# Nanobody design against archaeal SepF

The target is SepF, a cell division protein from Archaea; the sequence here may cover only one domain. Its site spans helices, strands and loops, including the C-terminal stretch.

Target sequence: MQKESEKTIYLKAYPIKSYEEVKKVKDDVQAGNIVIIRFTPLVKKSLDELSKSVEELYKFVMSTGGDIARLGEDRIVITPPGIRIYREGGLKY

Starting nanobody (VHH): EVQLVESGGGLVQPGGSLTLSCAASGFPILLSDMAWYRQAPGKKRELVAAIDMPGKIKYMDSVKGRFTISRDNAKNSVYLQMNSLRAEDTAVYYCARMQGDFTPTASWGQGTLVTVSS

Computed backbone of the complex, before any changes:
Amino acid sequence: MQKESEKTIYLKAYPIKSYEEVKKVKDDVQAGNIVIIRFTPLVKKSLDELSKSVEELYKFVMSTGGDIARLGEDRIVITPPGIRIYREGGLKY
Amino acid sequence: EVQLVESGGGLVQPGGSLTLSCAASGFPILLSDMAWYRQAPGKKRELVAAIDMPGKIKYMDSVKGRFTISRDNAKNSVYLQMNSLRAEDTAVYYCARMQGDFTPTASWGQGTLVTVSS
Repeated sequence: MQKESEKTIYLKAYPIKSYEEVKKVKDDVQAGNIVIIRFTPLVKKSLDELSKSVEELYKFVMSTGGDIARLGEDRIVITPPGIRIYREGGLKY
Repeated sequence: EVQLVESGGGLVQPGGSLTLSCAASGFPILLSDMAWYRQAPGKKRELVAAIDMPGKIKYMDSVKGRFTISRDNAKNSVYLQMNSLRAEDTAVYYCARMQGDFTPTASWGQGTLVTVSS
């Protein structure tokens, strides 16, 4: 088997304050990192911007094969391909 | 602060239809797994239909083909279209916001009564 060099995967956590910051989130995830965003500033600023931001992140995740889920009351986790967010059977009956 | 307000309940004959609405405020619903639950008198509250954050939908077996859950992110609302209603569908229907996979809890609305009676 090929020898693998060590590569650091970061878990990056930061607030997003505007729709324009979605690009940074996508860039960080594209680089192979797990990103946790706190969306409280966007909720306070504009629910429309928040909706637009989350929809764009959904499309990004669907196109890359990563994952996206809510984490607690005010955070979202976004992952690159190969890292899935465990759900206990998803929504249950 | 999250608020969920259900509406659209009422008295309907068997075989009839109703549309329930759940207006959410204080939080965008597209960031949550959203669900409809119901509770008939003397019974445990049960899951009816759910839509998760990506949009995957699940139904309890007895409502499949008759009920449709949907959401409108622009109106921050979740809907339950109920067709071919039966007496056993009589219950108080609750909209629920699920907390997430790591710390599952639910925020509940006040409920809307659906009565299916001839």

All structures and outcomes below are model predictions, and none has been tested experimentally. Numbering is sequential along each chain and follows no antibody scheme. Each round applies swaps to the baseline, the best design so far. Swapped residues always belong to the binder, whose binding loops are CDR1, CDR2 and CDR3.

1. The swaps are Pro28 to Tyr and Leu30 to Ile in CDR1, and Asp52 to Ser in CDR2. Versus the starting design, this variant is predicted to bind better. The start has no reliable placement on SepF. Now Tyr28 rests on target Phe39, Val43, Leu47 and Leu50, Ile30 on target Leu50, Ser51 and Val54, and Ser52 on target Tyr93. Covering the largely hydrophobic helical surface plausibly helps, though no swap is isolated. All three enter the baseline.

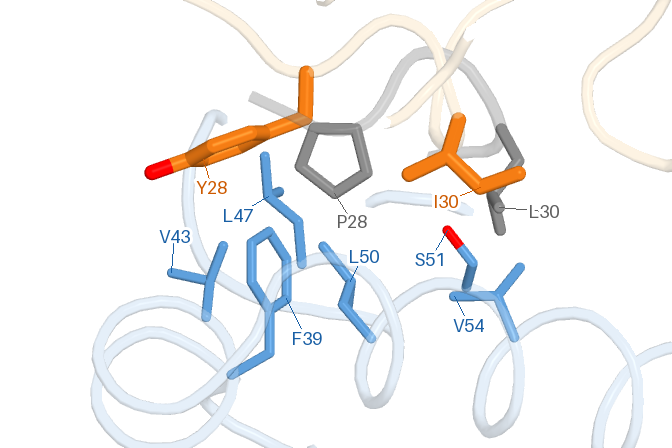
Pro28 to Tyr and Leu30 to Ile, with old side chains gray, new ones orange, and target Phe39, Val43, Leu47, Leu50, Ser51 and Val54 blue. Dashes in these pictures mark polar contacts in a single prediction; the text goes by what most predictions agree on, which may be fewer bonds.

2. Pro54 to Val in CDR2 and Phe102 to Thr in CDR3 leave predicted affinity about flat. Val54 keeps proline's contact with target Tyr58 and adds a backbone hydrogen bond to it. Thr102 lies against target Gly89, whereas phenylalanine reaches target Ala69, Leu71, Val77 and Ile85. The salt bridge from binder Asp101 to target Arg87 also goes. Gains and losses may cancel, and the baseline stands.

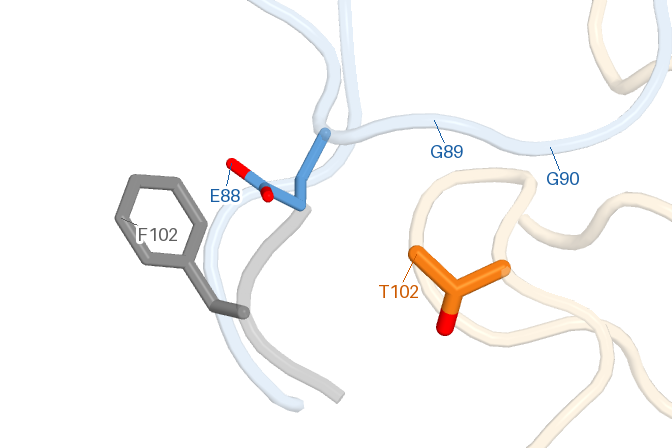
Phe102 to Thr near target Glu88, Gly89 and Gly90, with the old binder laid onto the new pose.

3. With Tyr28 to Val in CDR1, the binder's predicted affinity falls. Tyrosine spreads over target Phe39, Val43, Leu47 and Leu50, while the valine variant cannot be placed with confidence. A short side chain that branches next to the backbone may fit this position poorly. Tyr28 stays.

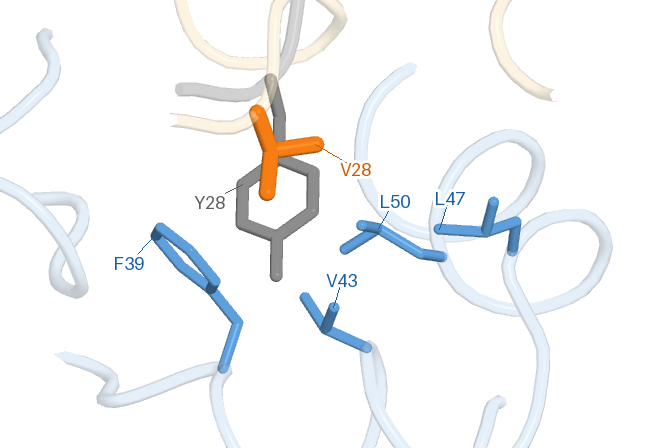
Tyr28 to Val, with target Phe39, Val43, Leu47 and Leu50.

4. Computationally, the binder carrying Met98 to Thr, Gly100 to Asn and Phe102 to Gly, all in CDR3, compares favorably with the baseline. Positions 98 and 100 go from no steady contact to light ones, Thr98 with target Tyr93 and Asn100 with target Arg70, Arg87 and Glu88. Gly102 gives up phenylalanine's hydrophobic packing and only grazes target Gly90 and Leu91. These contacts do not explain the gain, though glycine may let the loop settle more easily. All three swaps carry forward.

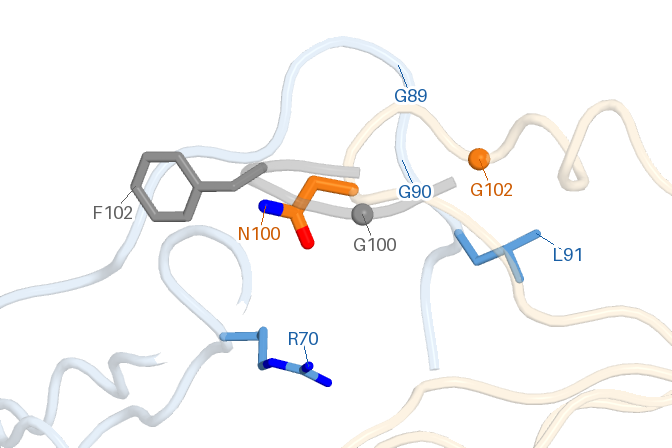
Phe102 to Gly and Gly100 to Asn near target Arg70, Gly89, Gly90 and Leu91, with the old binder laid onto the new pose.

5. This round brings Ser52 to Thr in CDR2 and Asp101 to Gly in CDR3. Predicted affinity worsens. Thr52 meets target Tyr93 as serine does, but binder Ala50 loses that ring, perhaps because the added methyl group crowds it. Gly101 trades light contact with target Glu88, Gly89 and Gly90 for a main-chain hydrogen bond with target Leu91. Either swap could be responsible, and neither is kept.

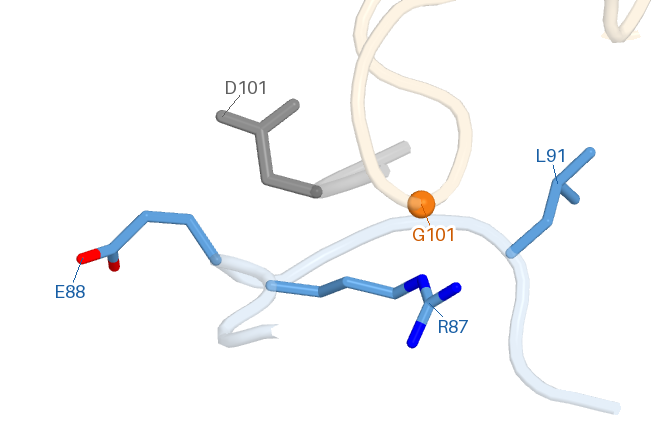
Asp101 to Gly near target Arg87, Glu88 and Leu91, with the old binder laid onto the new pose.

6. Versus the baseline, the design with Leu31 to Ser in CDR1 is predicted to bind worse. Serine retains contact with target Phe39 and the backbone hydrogen bond to target Arg70, but no longer reaches target Leu50. A small polar side chain probably covers this hydrophobic patch less well. Leu31 remains.

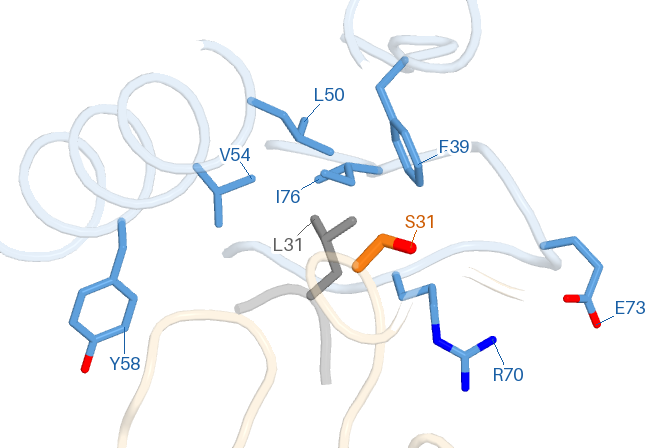
Leu31 to Ser among target residues including Phe39, Leu50 and Arg70.

7. Asp33 to Tyr in CDR1 and Lys56 to Trp in CDR2 send predicted affinity down. In the baseline, Asp33 brushes target Tyr93 and Lys56 lies along target Met62 and Tyr93. The variant has no dependable pose, so crowding by the new rings is only a possible explanation. Both swaps are dropped.

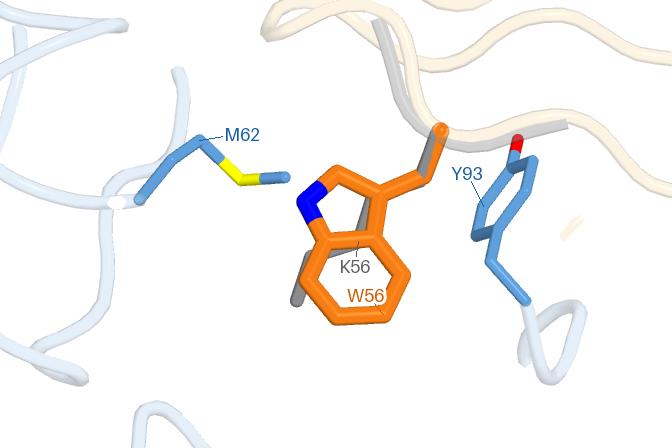
Lys56 to Trp beside target Met62 and Tyr93, with the variant laid onto the earlier pose.

8. With Ala50 to Tyr and Met53 to His in CDR2, plus Asp101 to Thr in CDR3, predicted affinity falls sharply. Baseline Ala50 sits against target Tyr93, and Met53 nestles among target Tyr58, Ile68, Ala69, Arg70 and Ile76. No reliable placement survives the swaps. Tyrosine may be too bulky and histidine too polar and rigid, but their effects cannot be separated from that of Thr101. The baseline is unchanged.

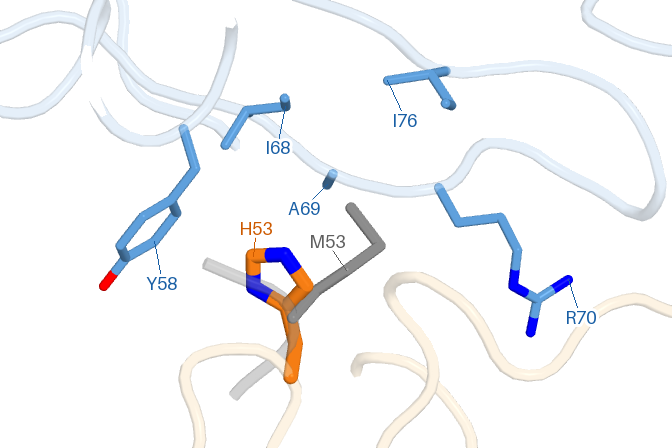
Met53 to His, with target Tyr58, Ile68, Ala69, Arg70 and Ile76.

9. Computationally, the binder carrying Ser52 to Val, Ile57 to Phe and Lys58 to Val in CDR2 compares unfavorably with the baseline. These positions all lose contact with target Tyr93, as does binder Ala50. Val52 meets target Leu91 instead, Val58 only skims it, and Phe57 finds no steady partner. Losing the grip on the terminal tyrosine is a likely cost, and nothing carries forward.

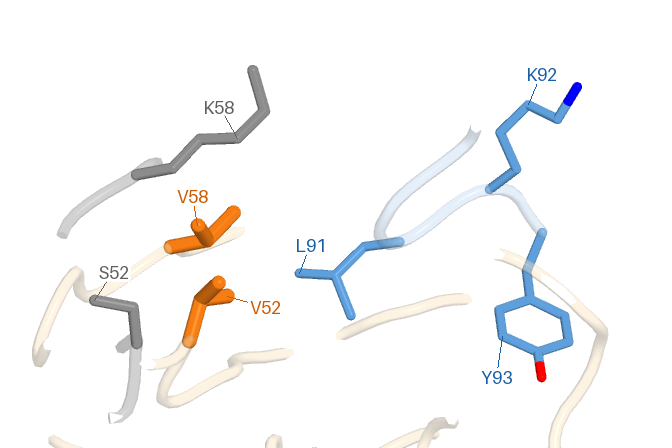
Lys58 to Val and Ser52 to Val near target Leu91, Lys92 and Tyr93.

10. The swap here is Ser32 to Asn in CDR1. Predicted affinity is roughly maintained. The longer amide turns a glancing contact with target Arg70 into a hydrogen bond, while binder Arg97 loses its salt bridge to target Glu73. These polar changes may offset each other. Ser32 stays.

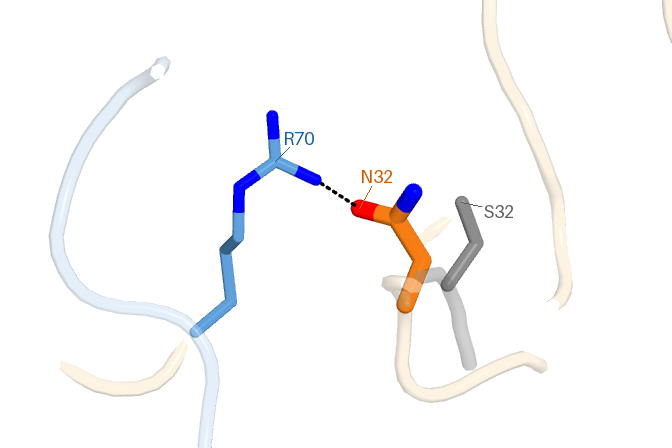
Ser32 to Asn beside target Arg70.

11. Versus the baseline, the design with Lys56 to Arg in CDR2 is predicted to bind better. Both side chains lie against target Met62 and Tyr93, so the contacts alone do not explain the gain. Arginine keeps the positive charge, and its flat guanidinium group may fit better against a tyrosine ring. Arg56 joins the baseline.

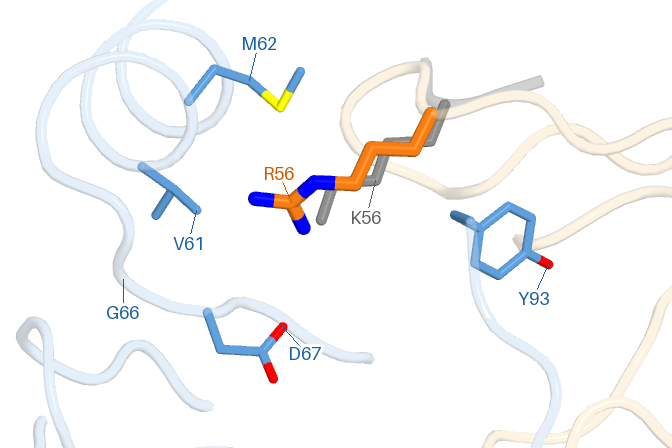
Lys56 to Arg, with target Val61, Met62, Gly66, Asp67 and Tyr93.

12. Met53 to Leu and Ile57 to Thr in CDR2, with Asp101 to Asn in CDR3, move predicted affinity down. Leu53 keeps target Tyr58, Ile68 and Ala69 but loses target Arg70 and Ile76, suggesting that methionine's reach matters. Thr57 gives up a faint contact with target Tyr93. Asn101 only brushes target Arg87, Glu88 and Gly89, whereas aspartate rests against that glutamate. The set is discarded.

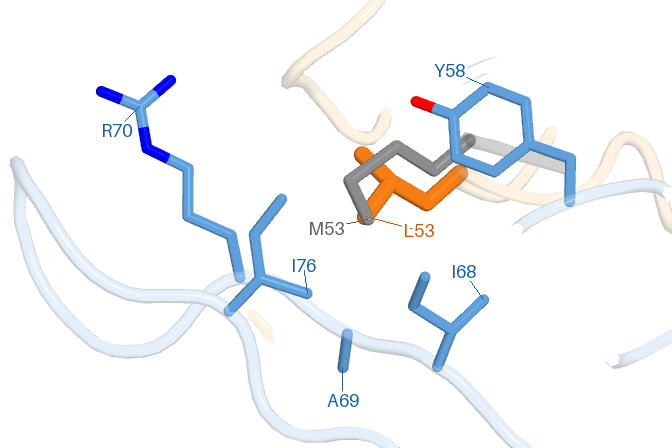
Met53 to Leu among target Tyr58, Ile68, Ala69, Arg70 and Ile76.

13. With Tyr28 to Leu in CDR1 and Asp101 to Asn in CDR3, predicted affinity rises. Leu28 only grazes target Leu47 and Leu50, replacing tyrosine's firmer contact with target Val43 and Leu47. Asn101 stays against target Glu88 and adds a main-chain hydrogen bond with target Gly89. Removing a negative charge beside a glutamate may help, although neither swap is tested alone. Both are kept.

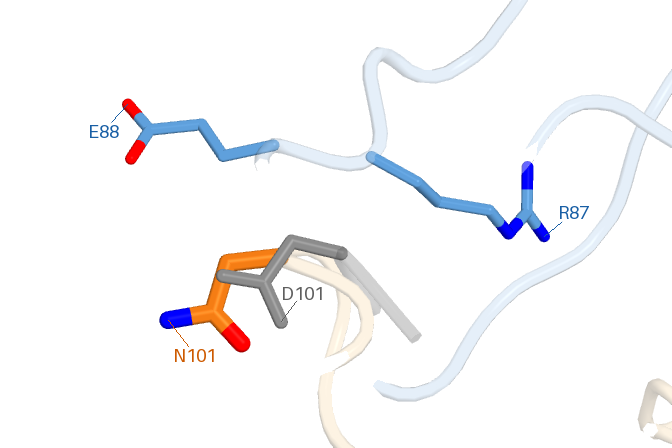
Asp101 to Asn near target Arg87 and Glu88.

14. Computationally, the binder carrying Met53 to Leu in CDR2, with Thr103 to Val and Ala106 to Glu in CDR3, compares unfavorably with the baseline. The CDR3 positions, previously without steady partners, gain contacts: Val103 meets target Gly90 and Glu106 forms a salt bridge with target Arg70. Leu53 picks up target Ile68 but again misses target Ile76. That loss may outweigh the additions, or the new charge may carry its own cost. The baseline holds.

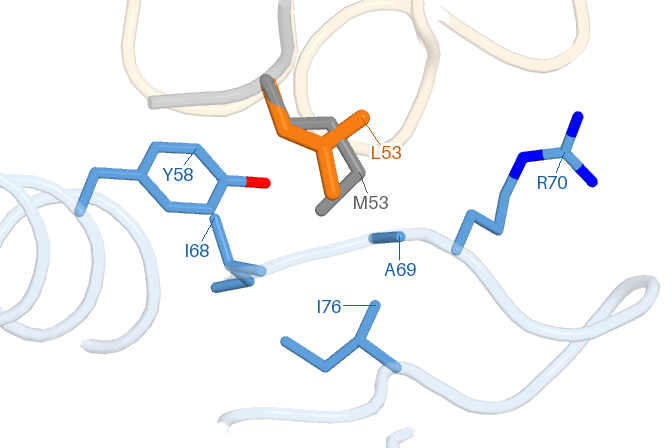
Met53 to Leu, with target Tyr58, Ile68, Ala69, Arg70 and Ile76.

15. This round combines Leu28 to Tyr in CDR1, Lys58 to Tyr in CDR2 and Ala106 to Glu in CDR3. Predicted affinity worsens greatly. Tyr28 rests on target Leu47, and binder Tyr58 keeps lysine's contacts with target Leu91 and Tyr93. Glu106 pairs with target Arg70 but sits close to target Glu73, which may repel it. Binder Ile30 also loses target Glu55. None of the swaps is kept.

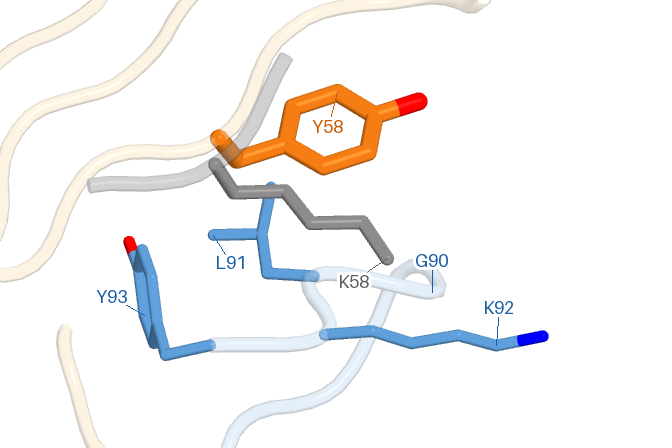
Binder Lys58 to Tyr near target Gly90, Leu91, Lys92 and Tyr93.

16. Versus the baseline, the design with Lys58 to Tyr, Thr103 to Val and Ala106 to Glu is predicted to bind far worse. Binder Tyr58 still meets target Leu91 and Tyr93, Val103 skims target Glu88, and Glu106 pairs with target Arg70. As in round 15, binder Ile30 loses target Glu55. Round 14 shares both CDR3 swaps and falls less, which casts suspicion on the tyrosine, though its contacts do not show why. The baseline stands.

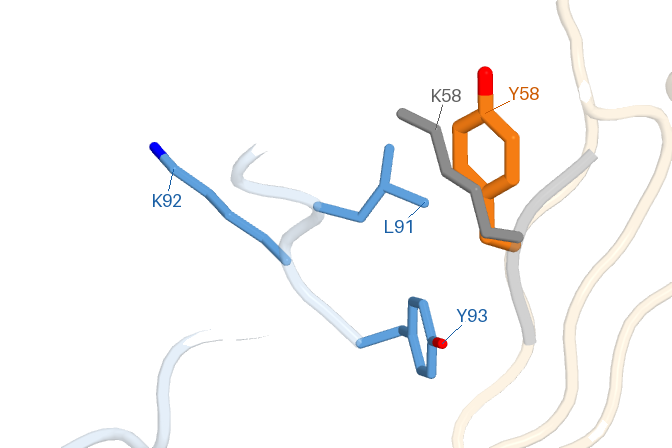
Binder Lys58 to Tyr beside target Leu91, Lys92 and Tyr93.

17. Thr103 to Val alone takes predicted affinity down. Neither CDR3 residue touches the target steadily. Elsewhere, binder Asn101 gains a hydrogen bond to the backbone of target Arg70, and binder Lys58 loses target Tyr93. Replacing a hydroxyl with a methyl group may therefore act indirectly, through loop shape. Thr103 remains.

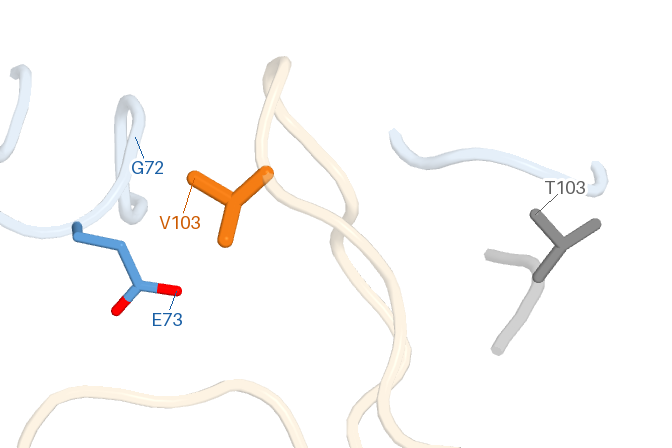
Thr103 to Val, with target Gly72 and Glu73 and the old binder laid onto the new pose.

18. With Ser32 to Asn, Met53 to Leu and Ala106 to Glu, one in each CDR, predicted affinity falls. Target Arg70 gains a hydrogen bond from Asn32 and a salt bridge from Glu106, but loses its bond to the backbone of binder Leu31. Leu53 reaches only target Tyr58 and Ala69, and binder Ala50 and Ser52 lose target Tyr93. The new polar contacts apparently fail to repay these losses, and the swaps are dropped.

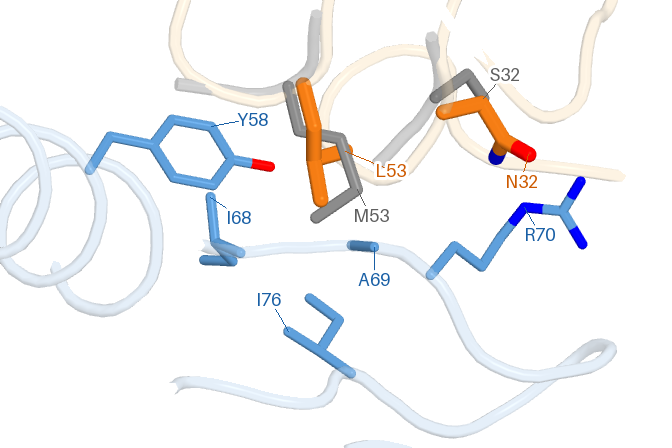
Met53 to Leu and Ser32 to Asn, with target Tyr58, Ile68, Ala69, Arg70 and Ile76.

The best design overall comes from round 13. It differs from the start by Leu28, Ile30, Ser52, Arg56, Thr98, Asn100, Asn101 and Gly102, and is predicted to bind far better, with moderate confidence in the modelled interface.

Final sequence: EVQLVESGGGLVQPGGSLTLSCAASGFLIILSDMAWYRQAPGKKRELVAAISMPGRIKYMDSVKGRFTISRDNAKNSVYLQMNSLRAEDTAVYYCARTQNNGTPTASWGQGTLVTVSS

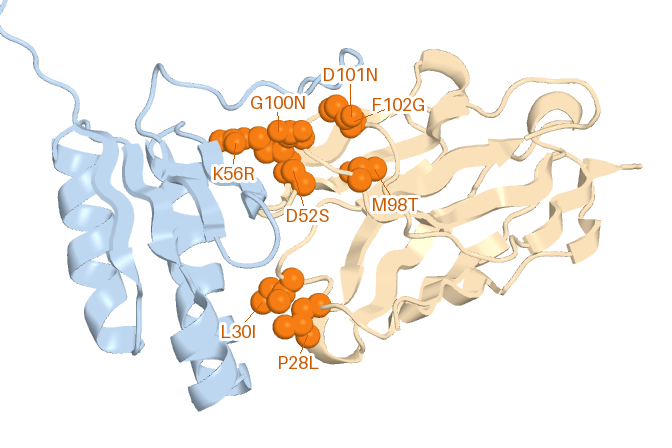
The final complex, with the target pale blue, the binder pale orange and side chains that differ from the start as orange spheres.

The predictions favor hydrophobic CDR1 side chains against the target's helices. Binder Ile30 covers target Ser51, Val54 and Glu55, while binder Leu31 meets target Phe39 and bonds through its backbone to target Arg70. Binder position 28 accommodates leucine or tyrosine, but valine fares poorly.

In CDR2, they favor a long, flexible Met53 reaching target Ile76, with binder Pro54 against target Tyr58, Met62 and Ile68. Target Tyr93 is best held by small side chains at binder positions 50 and 52 and long, basic ones at 56 and 58. In the final model, binder Arg56 also bonds to the backbone of target Gly66 and pairs with target Asp67, despite the nearby like charge of target Arg84. In CDR3, neutral Asn101 and flexible Gly102 make main-chain hydrogen bonds with target Gly89 and Glu88 respectively, and binder Thr103 is preferred to valine.

The predictions disfavor serine at binder position 31, along with combinations that replace Met53, add aromatic bulk around target Tyr93 or introduce binder Glu106. Extra polar contacts to target Arg70 do not appear to be worth any loss of packing.